The starting design was an antibody Fv modelled against an S1 RNA-binding domain-containing protein from Bacillota, with its binding loops lying across the target's strands and neighbouring loops. All structures and binding outcomes described here were computed, not measured.

Target sequence: MSIEVGNKLKGKVTGIKKFGAFVELPEGKSGLVHISEVADNYVEKVEDHLSVGDEVEVKVLSIADDGKISLSIKKAKDRPR

Starting design: VH: EVQLVQSGAEVKKPGESLKISCKGSGYTFDYYDIHWVRQAPGQRLEWMGSIDTDSGKTAYNQKFKDRFVFSLDTSVSTAYLQISSLKAEDTAVYYCARDLFFSMDYWGQGTTVTVSS VL: DIQMTQSPSSVSASVGDRVTITCSASQGIIYRLNWYQQKPGKAPKLLIYHATSLKSGVPSRFSGSGSGTDFTLTISSLQPEDFATYYCQYGYHGISTFGGGTKLEIK

This is the structural model for those sequences.
């Protein structure tokens, strides 16, 4: 699956920050899951929900000019509409 | 606009110390790592190391593990490079640069340091 | 530690020429390679990130290719403002290594 806005991809968590988690995508590309995009419920600490090495499914929300790929774990769980 | 503004040029003698500041503006400072990069006159870029502005964790190039200290004051969106026991070979331009997605997309203007007797 | 070997160390070229610069990593880095341009007295400027992605505002005559260990920066039609030194750089989670640089001079 290519890295395009709206696509769902499998990735691996490579880093944890207070504001979110880095996720490695296909071909070694990286994106960020903001803390607000980790789960449907309020997330107080990213490290309570994710660990380095976790395999996650993510949805690509945006691709910024600075190379930031914004991802969502919660929106990757949306059912087919 | 994203800016990294560094403190001004320094002229020092061997054995002295200095502290270079790098103030970020126009972005969320504690999202981006700060890298320090040295360039001696006419020479290549040398990566000195980085500091994680979220955690304060540092990573140093082995060459710069002695006499070079990175620090932060996140309340004023500023990273610091402190150099102690200055030597003539420390004469260089010192750059800071920000990094979130594994590239240095914005750089400070550089701080020229001259160490001479 | 990852080492970056950049070649050539210098190149002379004319306006309008196609110029290629290569960069090799000591081990596989996937696409974790960036290209910078530096003009005398100025800070480096990011041109290409993640091997192939052109930074916003960079002219389309610049392109990057490669993955794994071998990478190329290409300038398709050299312009007067392109005379500078070019650096490749490996970057990943706060760790970085620069290549030795390639000085591009006017012939």
């Amino acid at each position: 699956m290519s890295i395009e806005v709206g696509n769902k991809l499998k990735g691996k968590v490579t880093g944890i920050k207070k504001f979110g988690a880095f996720v490695e995508l296909p071909e070694g590309k990286s994106g960020l899951v903001h803390i607000s995009e980790v789960a449907d419920n309020y997330v107080e600490k990213v490290e309570d929900h994710l660990s380095v090495g976790d395999e996650v499914e993510v949805k690509v929300l945006s691709i910024a000019d600075d190379g930031k790929i914004s991802l969502s774990i919660k929106k990757a769980k949306d059912r087919p509409r | 606009e994203v800016q990294l503004v560094q403190s001004g040029a320094e002229v020092k003698k061997p054995g002295e110390s200095l502290k270079i500041s790098c103030k970020g503006s126009g972005y969320t400072f504690d999202y981006y790592d700060i890298h320090w990069v040295r360039q001696a006159p006419g020479q290549r870029l040398e990566w000195m190391g980085s500091i994680d502005t979220d955690s304060g964790k540092t990573a140093y190039n082995q060459k710069f593990k002695d006499r070079f200290v990175f620090s932060l004051d996140t309340s004023v969106s500023t990273a610091y490079l402190q150099i102690s026991s200055l030597k003539a070979e420390d004469t260089a331009v010192y750059y800071c640069a920000r990094d979130l997605f594994f590239s240095m997309d914005y750089w400070g203007q550089g701080t020229t340091v001259t160490v001479s007797s | 530690d990852i080492q970056m070997t950049q070649s050539p160390s210098s190149v002379s070229a004319s306006v309008g020429d196609r110029v290629t610069i290569t960069c090799s990593a000591s081990q596989g880095i996937i696409y974790r390679l960036n290209w910078y341009q530096q003009k005398p007295g100025k800070a480096p400027k990011l041109l290409i990130y993640h091997a192939t992605s052109l930074k916003s505002g960079v002219p389309s005559r610049f392109s990057g290719s490669g993955s794994g260990t071998d990478f190329t920066l290409t300038i398709s039609s050299l312009q007067p403002e392109d005379f500078a030194t070019y650096y490749c750089q490996y970057g990943y989670h706060g760790i970085s290594t620069f290549g030795g640089g390639t000085k591009l001079e006017i012939k």

Binder residues carry the prefix H: for the heavy chain or L: for the light chain, and residues without a prefix belong to the target. Numbering is sequential along each chain and follows no antibody scheme.

H:L100, H:F101, H:F102 and L:H93 gathered around the target's F22. Nearby, H:D33 and H:D52 formed salt bridges with K17, while H:Y31 and H:D54 rested against the loop bearing K18 and F19. In the light chain, L:R32 paired with E24, and L:I30 and L:Y31 lay along the stretch from E27 to K29. Each variant was made from, and compared with, the best design so far, called the template.

The first change was D to P at position H:54, where the aspartate touched K17, K18 and F19 and hydrogen-bonded to the K18 backbone. This probably impaired binding severely, and the template was retained. The variant could not be placed reliably on the target. Proline restricts the backbone and has no amide hydrogen, so it may have distorted this binder loop.

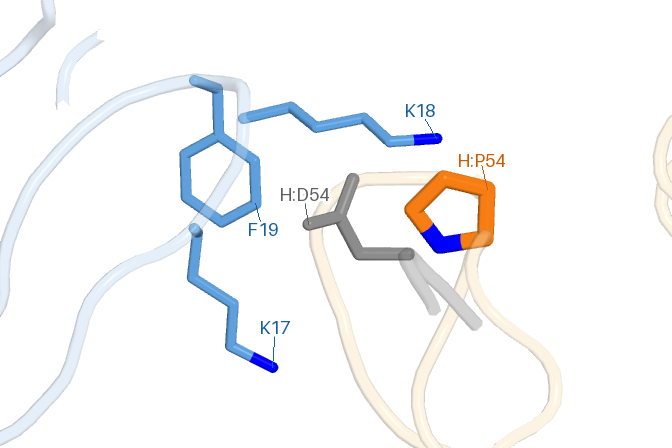
D to P at H:54, laid onto the template's pose near K17, K18 and F19, with the old side chain gray, the new one orange and target residues blue. These views use one predicted model apiece and draw its polar contacts as dashes; some don't hold up in repeat predictions, and the text doesn't count them.

Next came Y to T at position L:31, whose ring lay against E27 and K29. So edited, the binder was predicted to bind more strongly, and it became the template. The threonine hydrogen-bonded to the backbone of E27. A short polar side chain may have suited this exposed stretch of backbone better than a bulky ring.

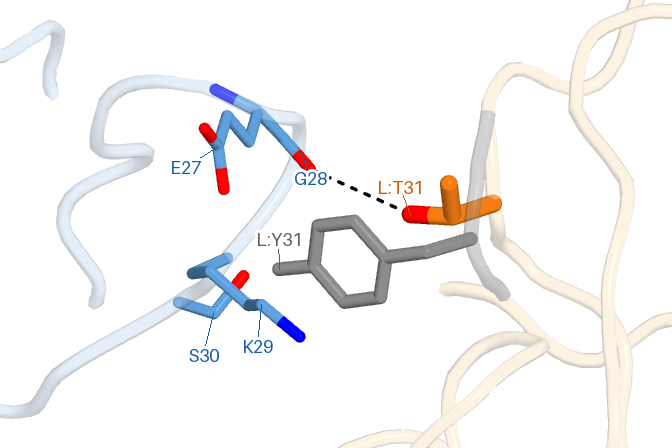
Y to T at L:31, beside target residues E27 to S30.

The change F to N at position H:101 replaced a ring that contacted F22, G31, L32 and K68. The prediction was a far looser binder, and the template stood. No dependable pose emerged. Asparagine is small and polar, and presumably could not cover the nonpolar surface that phenylalanine had buried.

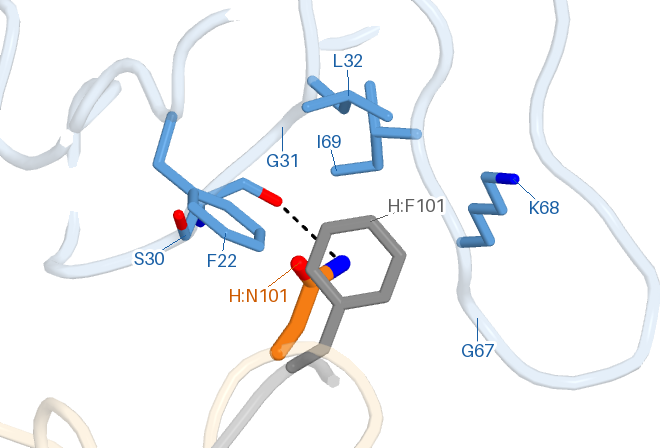
F to N at H:101, with F22, G31, L32 and K68 among the surrounding target residues.

In the template, the salt bridge to E24 came from the residue altered next, R to G at position L:32. Computed affinity was much lower, and the change was dropped. Glycine made no lasting contact, and H:D54 lost its packing against K17. L:T31 gained packing and a backbone hydrogen bond at G28, but these apparently could not replace the charge pair.

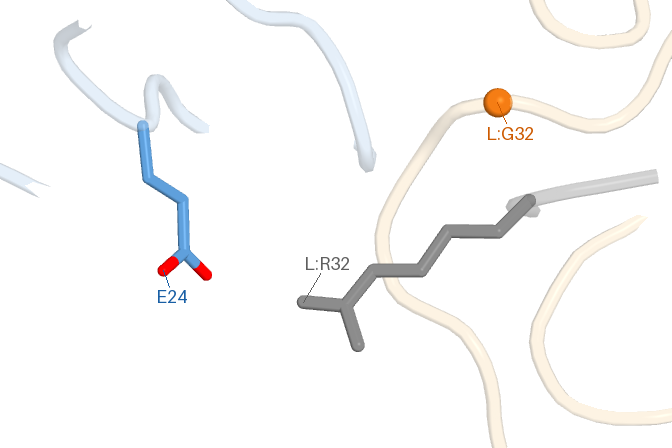
R to G at L:32, shown with E24.

Another variant carried D to S at position H:33, where the aspartate paired with K17. In the model this greatly impaired binding, so the aspartate stayed. The variant's placement was uncertain. Serine is shorter and uncharged, which suggested that K17 needed this carboxylate even with H:D52 still present.

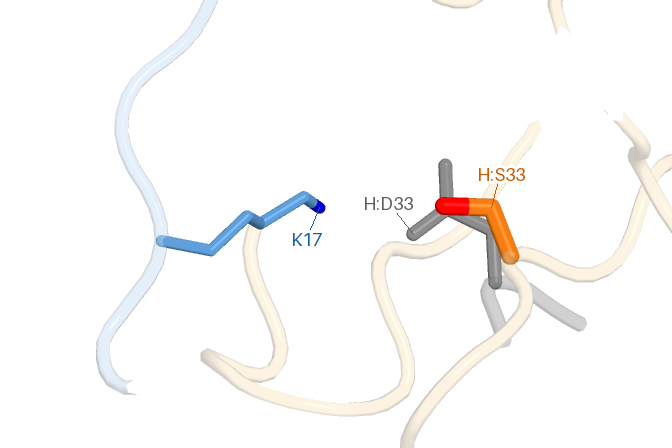
D to S at H:33, shown with K17.

One residue earlier, Y to D at position H:32 replaced a tyrosine that hydrogen-bonded to K68. With this change the binder was expected to bind less strongly, and it was set aside. The aspartate did form a salt bridge with K68, but H:L100 left F22 for D66 and K68, and L:Y49 lost a hydrogen bond to the G67 backbone. Those losses may have outweighed the new charge pair.

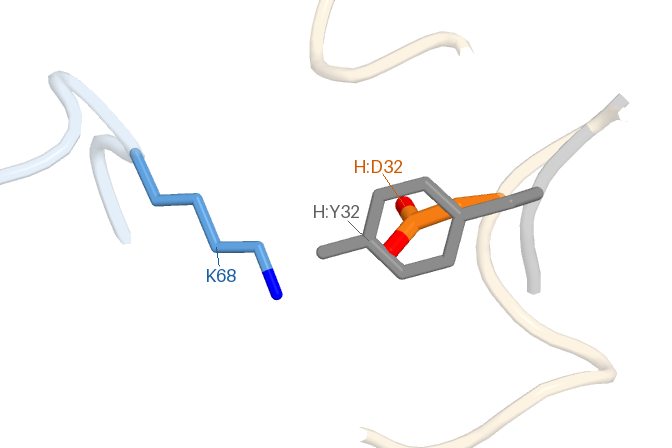
Y to D at H:32, shown with K68.

The change H to G at position L:93 involved a histidine that hydrogen-bonded to T14 and leaned on both T14 and F22. The modelled binder was far looser than the template, which was kept. No trustworthy pose was found. Glycine offers no side chain for either interaction and may also have made the loop more flexible.

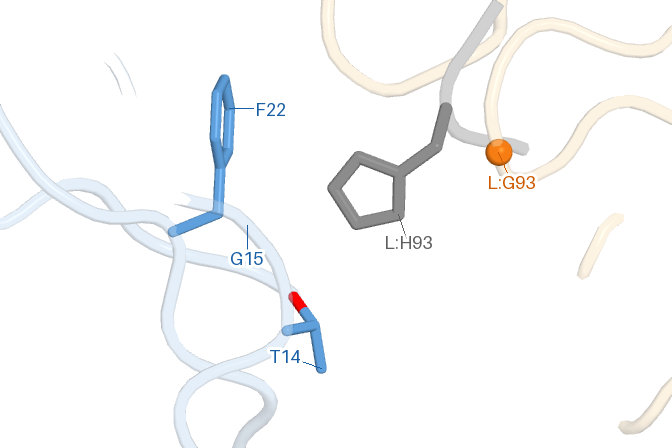
H to G at L:93, laid onto the template's pose near T14, G15 and F22.

Then came D to W at position H:54, where the aspartate lay along K17, K18 and F19 and bonded to the K18 backbone. Predicted affinity fell sharply, and the template remained. The binder shifted, leaving the tryptophan without a stable partner. H:L100 lost F22, H:F101 lost G31, and L:Y49 lost its bond to G67. The large indole possibly could not be accommodated beside the target loop.

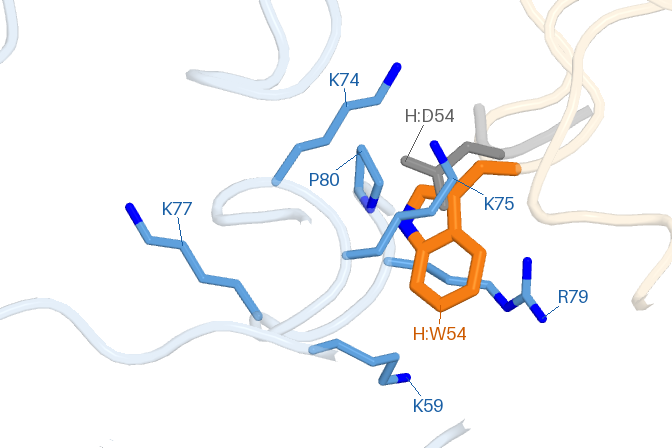
D to W at H:54, with the old binder laid onto the new pose and K59, K74, K75, K77, R79 and P80 drawn.

The change F to Y at position H:101 added a hydroxyl to the ring that met F22, G31, L32 and K68. It probably weakened binding greatly and was not kept. The model settled on no reliable arrangement. Since asparagine had also fared badly, this site seemed to disfavor polar groups, although tyrosine's extra length might have mattered too.

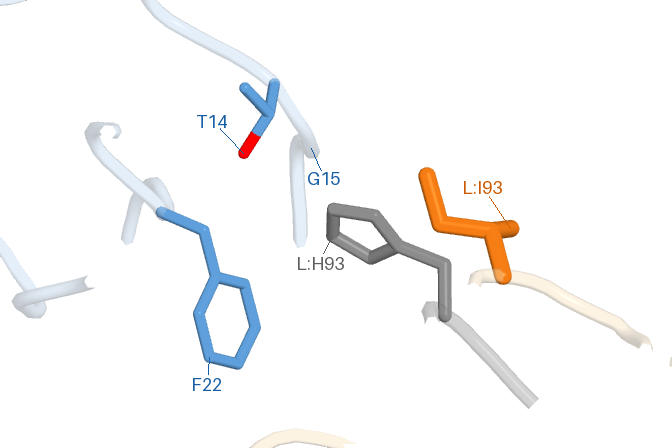
F to Y at H:101, near F22, G31, L32 and K68.

One variant combined H to G at position L:93 with I to E at position L:95. The histidine engaged T14 and F22, whereas the isoleucine had no persistent target contact. Edited this way, the binder was predicted to bind much less strongly, and neither change was retained. Its pose was unresolved. The glycine alone had already been very costly, so little could be learned about the glutamate.

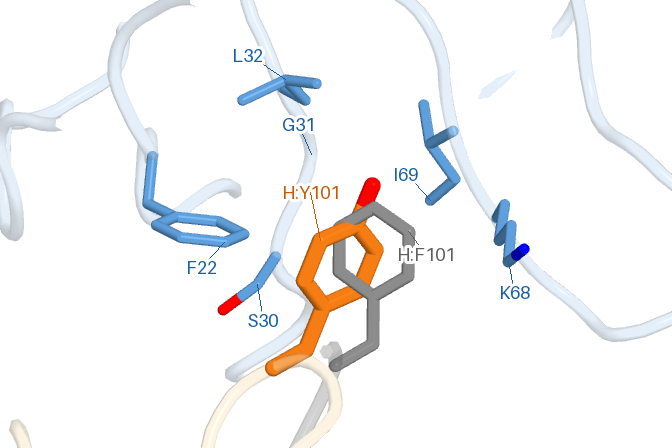
H to G at L:93 with I to E at L:95, laid onto the template's pose near T14, G15 and F22.

A separate variant of the same template, tried just before that pair, carried H to I at position L:93, replacing the ring that engaged T14 and F22. It was computed to be a far looser binder and was discarded. It too lacked a credible pose. Nonpolar bulk was apparently no substitute for a flat ring able to form a hydrogen bond.

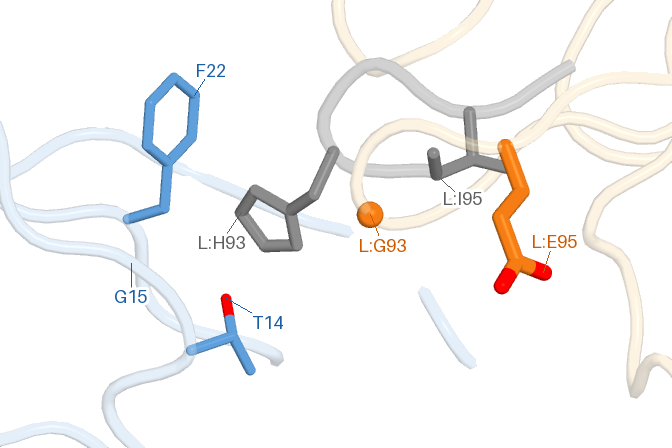
Position L:93, laid onto the template's pose near T14, G15 and F22.

The next variant joined D to Y at position H:54 with H to E at position L:50. The aspartate contacted K17, K18 and F19, while the histidine only grazed K29. Predicted affinity was much higher, and this became the template, carrying both changes alongside L:T31.

The pose shifted. H:Y54 lay against K17 and K18 and reached E47 in a target helix, touching it and forming a hydrogen bond. L:E50 had no consistent contact. Elsewhere, H:D30 gained a salt bridge with K18, H:Y31 met K18, and H:L100 met K17, while H:F101 lost G31 and L:Y49 lost its bond to G67. Tyrosine can lie along lysine's hydrocarbon stem while presenting a hydroxyl at its tip, which may explain why it differed from proline and tryptophan. However, neither change was tested alone, so the gain belonged to the pair.

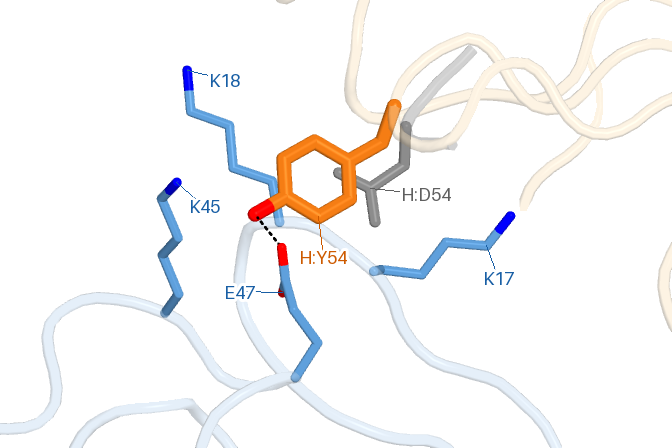
D to Y at H:54, with the old binder laid onto the new pose near K17, K18, K45 and E47.

Y to T at position H:31 was then combined with F to L at position H:102. The tyrosine touched K18 and F19, and the phenylalanine touched F22 and S30. Together the changes were predicted to impair binding severely, and both were dropped. The binder could not be positioned with confidence. Smaller side chains probably covered the target's rings less well, but the cost could not be divided between them.

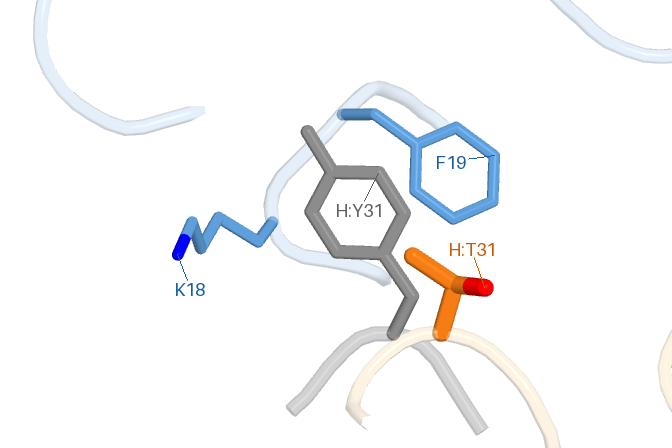
Y to T at H:31, shown with K18 and F19.

The change H to N at position L:93 again replaced the histidine lying against T14 and F22. This binder was expected to hold the target less strongly, so the template stood. Asparagine merely brushed T14, L:Y92 gained a hydrogen bond to S30, and H:L100 lost K17. The amide may have preserved some of histidine's polar character without supplying the ring's packing.

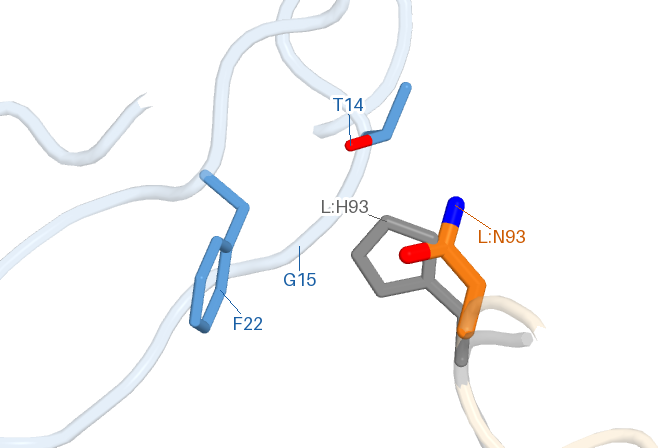
H to N at L:93, near T14, G15 and F22.

The same histidine, with its hydrogen bond to T14, was exchanged in H to K at position L:93. The model indicated a much looser binder, and the change was not adopted. No convincing pose resulted. Although lysine can donate hydrogen bonds, its long, flexible, charged side chain presumably fitted poorly where a compact ring had sat.

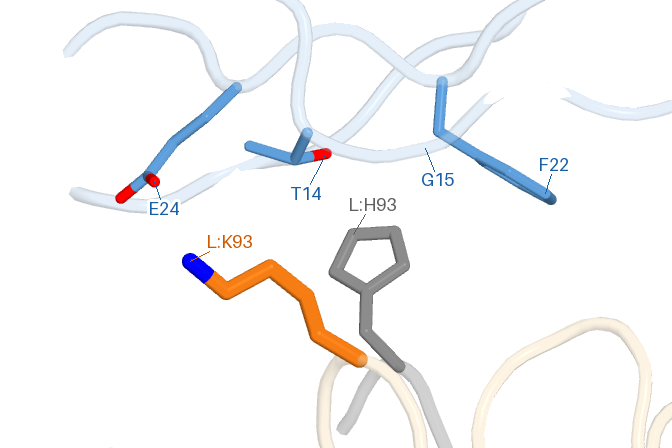
H to K at L:93, near T14, G15, F22 and E24.

Another variant paired F to Q at position H:101 with T to E at position L:31. In this template the phenylalanine contacted F22 and K68, and the threonine only skimmed K29. Computed affinity was far lower, and neither change was carried forward. The pose was left in doubt. This agreed with the earlier polar replacements at H:101, though a contribution from the glutamate could not be excluded.

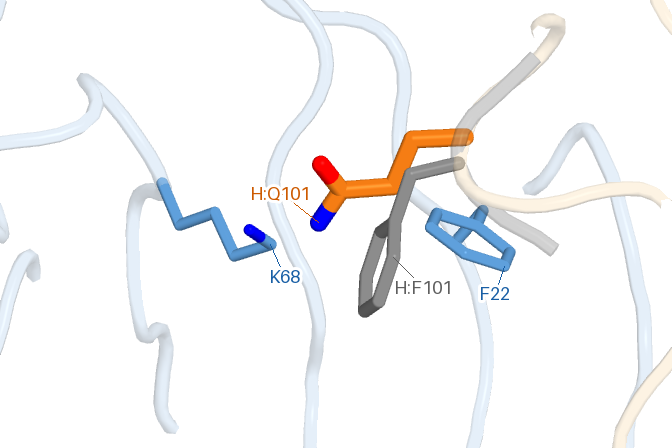
F to Q at H:101, laid onto the template's pose near F22 and K68.

The change Y to F at position H:31 removed the hydroxyl from a ring resting on K18 and F19. It was predicted to impair binding, and tyrosine was retained. Phenylalanine touched the same residues, so the contacts did not explain the difference.

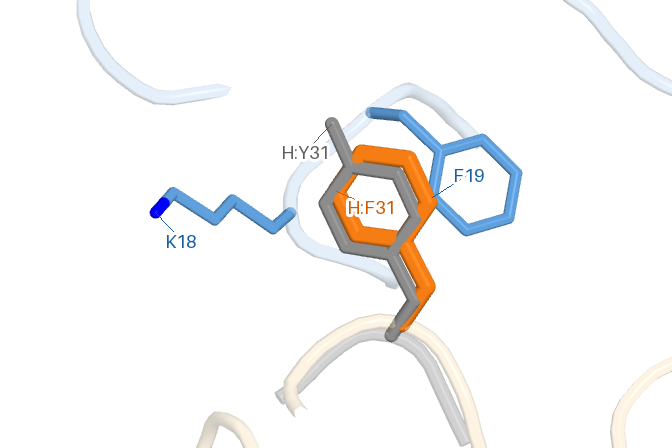
Y to F at H:31, shown with K18 and F19.

D to T at position H:30 was made together with Y to D at position H:54. The old aspartate formed a salt bridge with K18, and the tyrosine contacted K17, K18 and E47. With these changes the binder was predicted to bind less strongly, and the template was kept. The pose shifted, and H:T30 made only glancing contact with F19, while H:D54 again touched K18 and F19 and bonded to the K18 backbone.

H:Y32 regained its bond to K68, and H:F101 reached S30 and G31, but H:Y31 lost K18, H:L100 lost K17, and L:R32 lost a bond to the G28 backbone. Because L:E50 was still present, the result suggested that H:D30, H:Y54 or both contributed to the template's advantage.

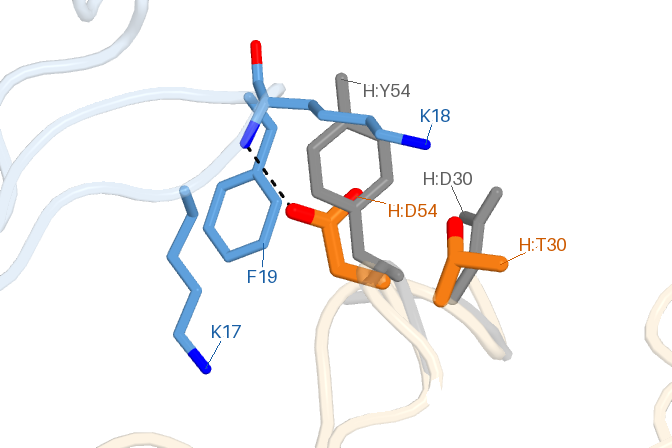
Y to D at H:54 and D to T at H:30, with the old binder laid onto the new pose near K17, K18 and F19.

The best design overall therefore carried Y to T at L:31, D to Y at H:54 and H to E at L:50. It was predicted to bind far better than the starting design, and its interface was modelled with confidence.

Final design: VH: EVQLVQSGAEVKKPGESLKISCKGSGYTFDYYDIHWVRQAPGQRLEWMGSIDTYSGKTAYNQKFKDRFVFSLDTSVSTAYLQISSLKAEDTAVYYCARDLFFSMDYWGQGTTVTVSS VL: DIQMTQSPSSVSASVGDRVTITCSASQGIITRLNWYQQKPGKAPKLLIYEATSLKSGVPSRFSGSGSGTDFTLTISSLQPEDFATYYCQYGYHGISTFGGGTKLEIK

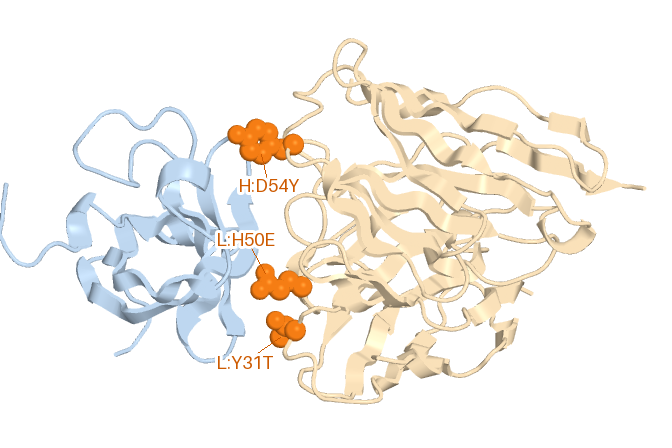
The whole final complex, with the target pale blue, the binder pale orange and side chains that differ from the start as orange spheres.

For this target, the predictions favored a nonpolar cluster around F22, supplied by H:L100, H:F101 and H:F102, together with a histidine at L:93 that could both pack there and hydrogen-bond to T14. Around that centre they favored complementary charges: aspartates at H:33 and H:52 for K17, an aspartate at H:30 for K18, and arginine at L:32 for E24. The preferred design also had tyrosine at H:31 against K18 and F19, tyrosine at H:54 reaching E47, and a small polar residue at L:31. Support for H:30, H:Y54 and H:102 came from paired changes, and for H:52 and H:100 from contacts alone.

The predictions argued against polar groups at H:101, proline or tryptophan at H:54, removal of the hydroxyl at H:31, and every replacement tried at L:93. They also disfavored giving up the salt bridges to K17 or E24, or gaining one to K68 at the expense of packing on F22.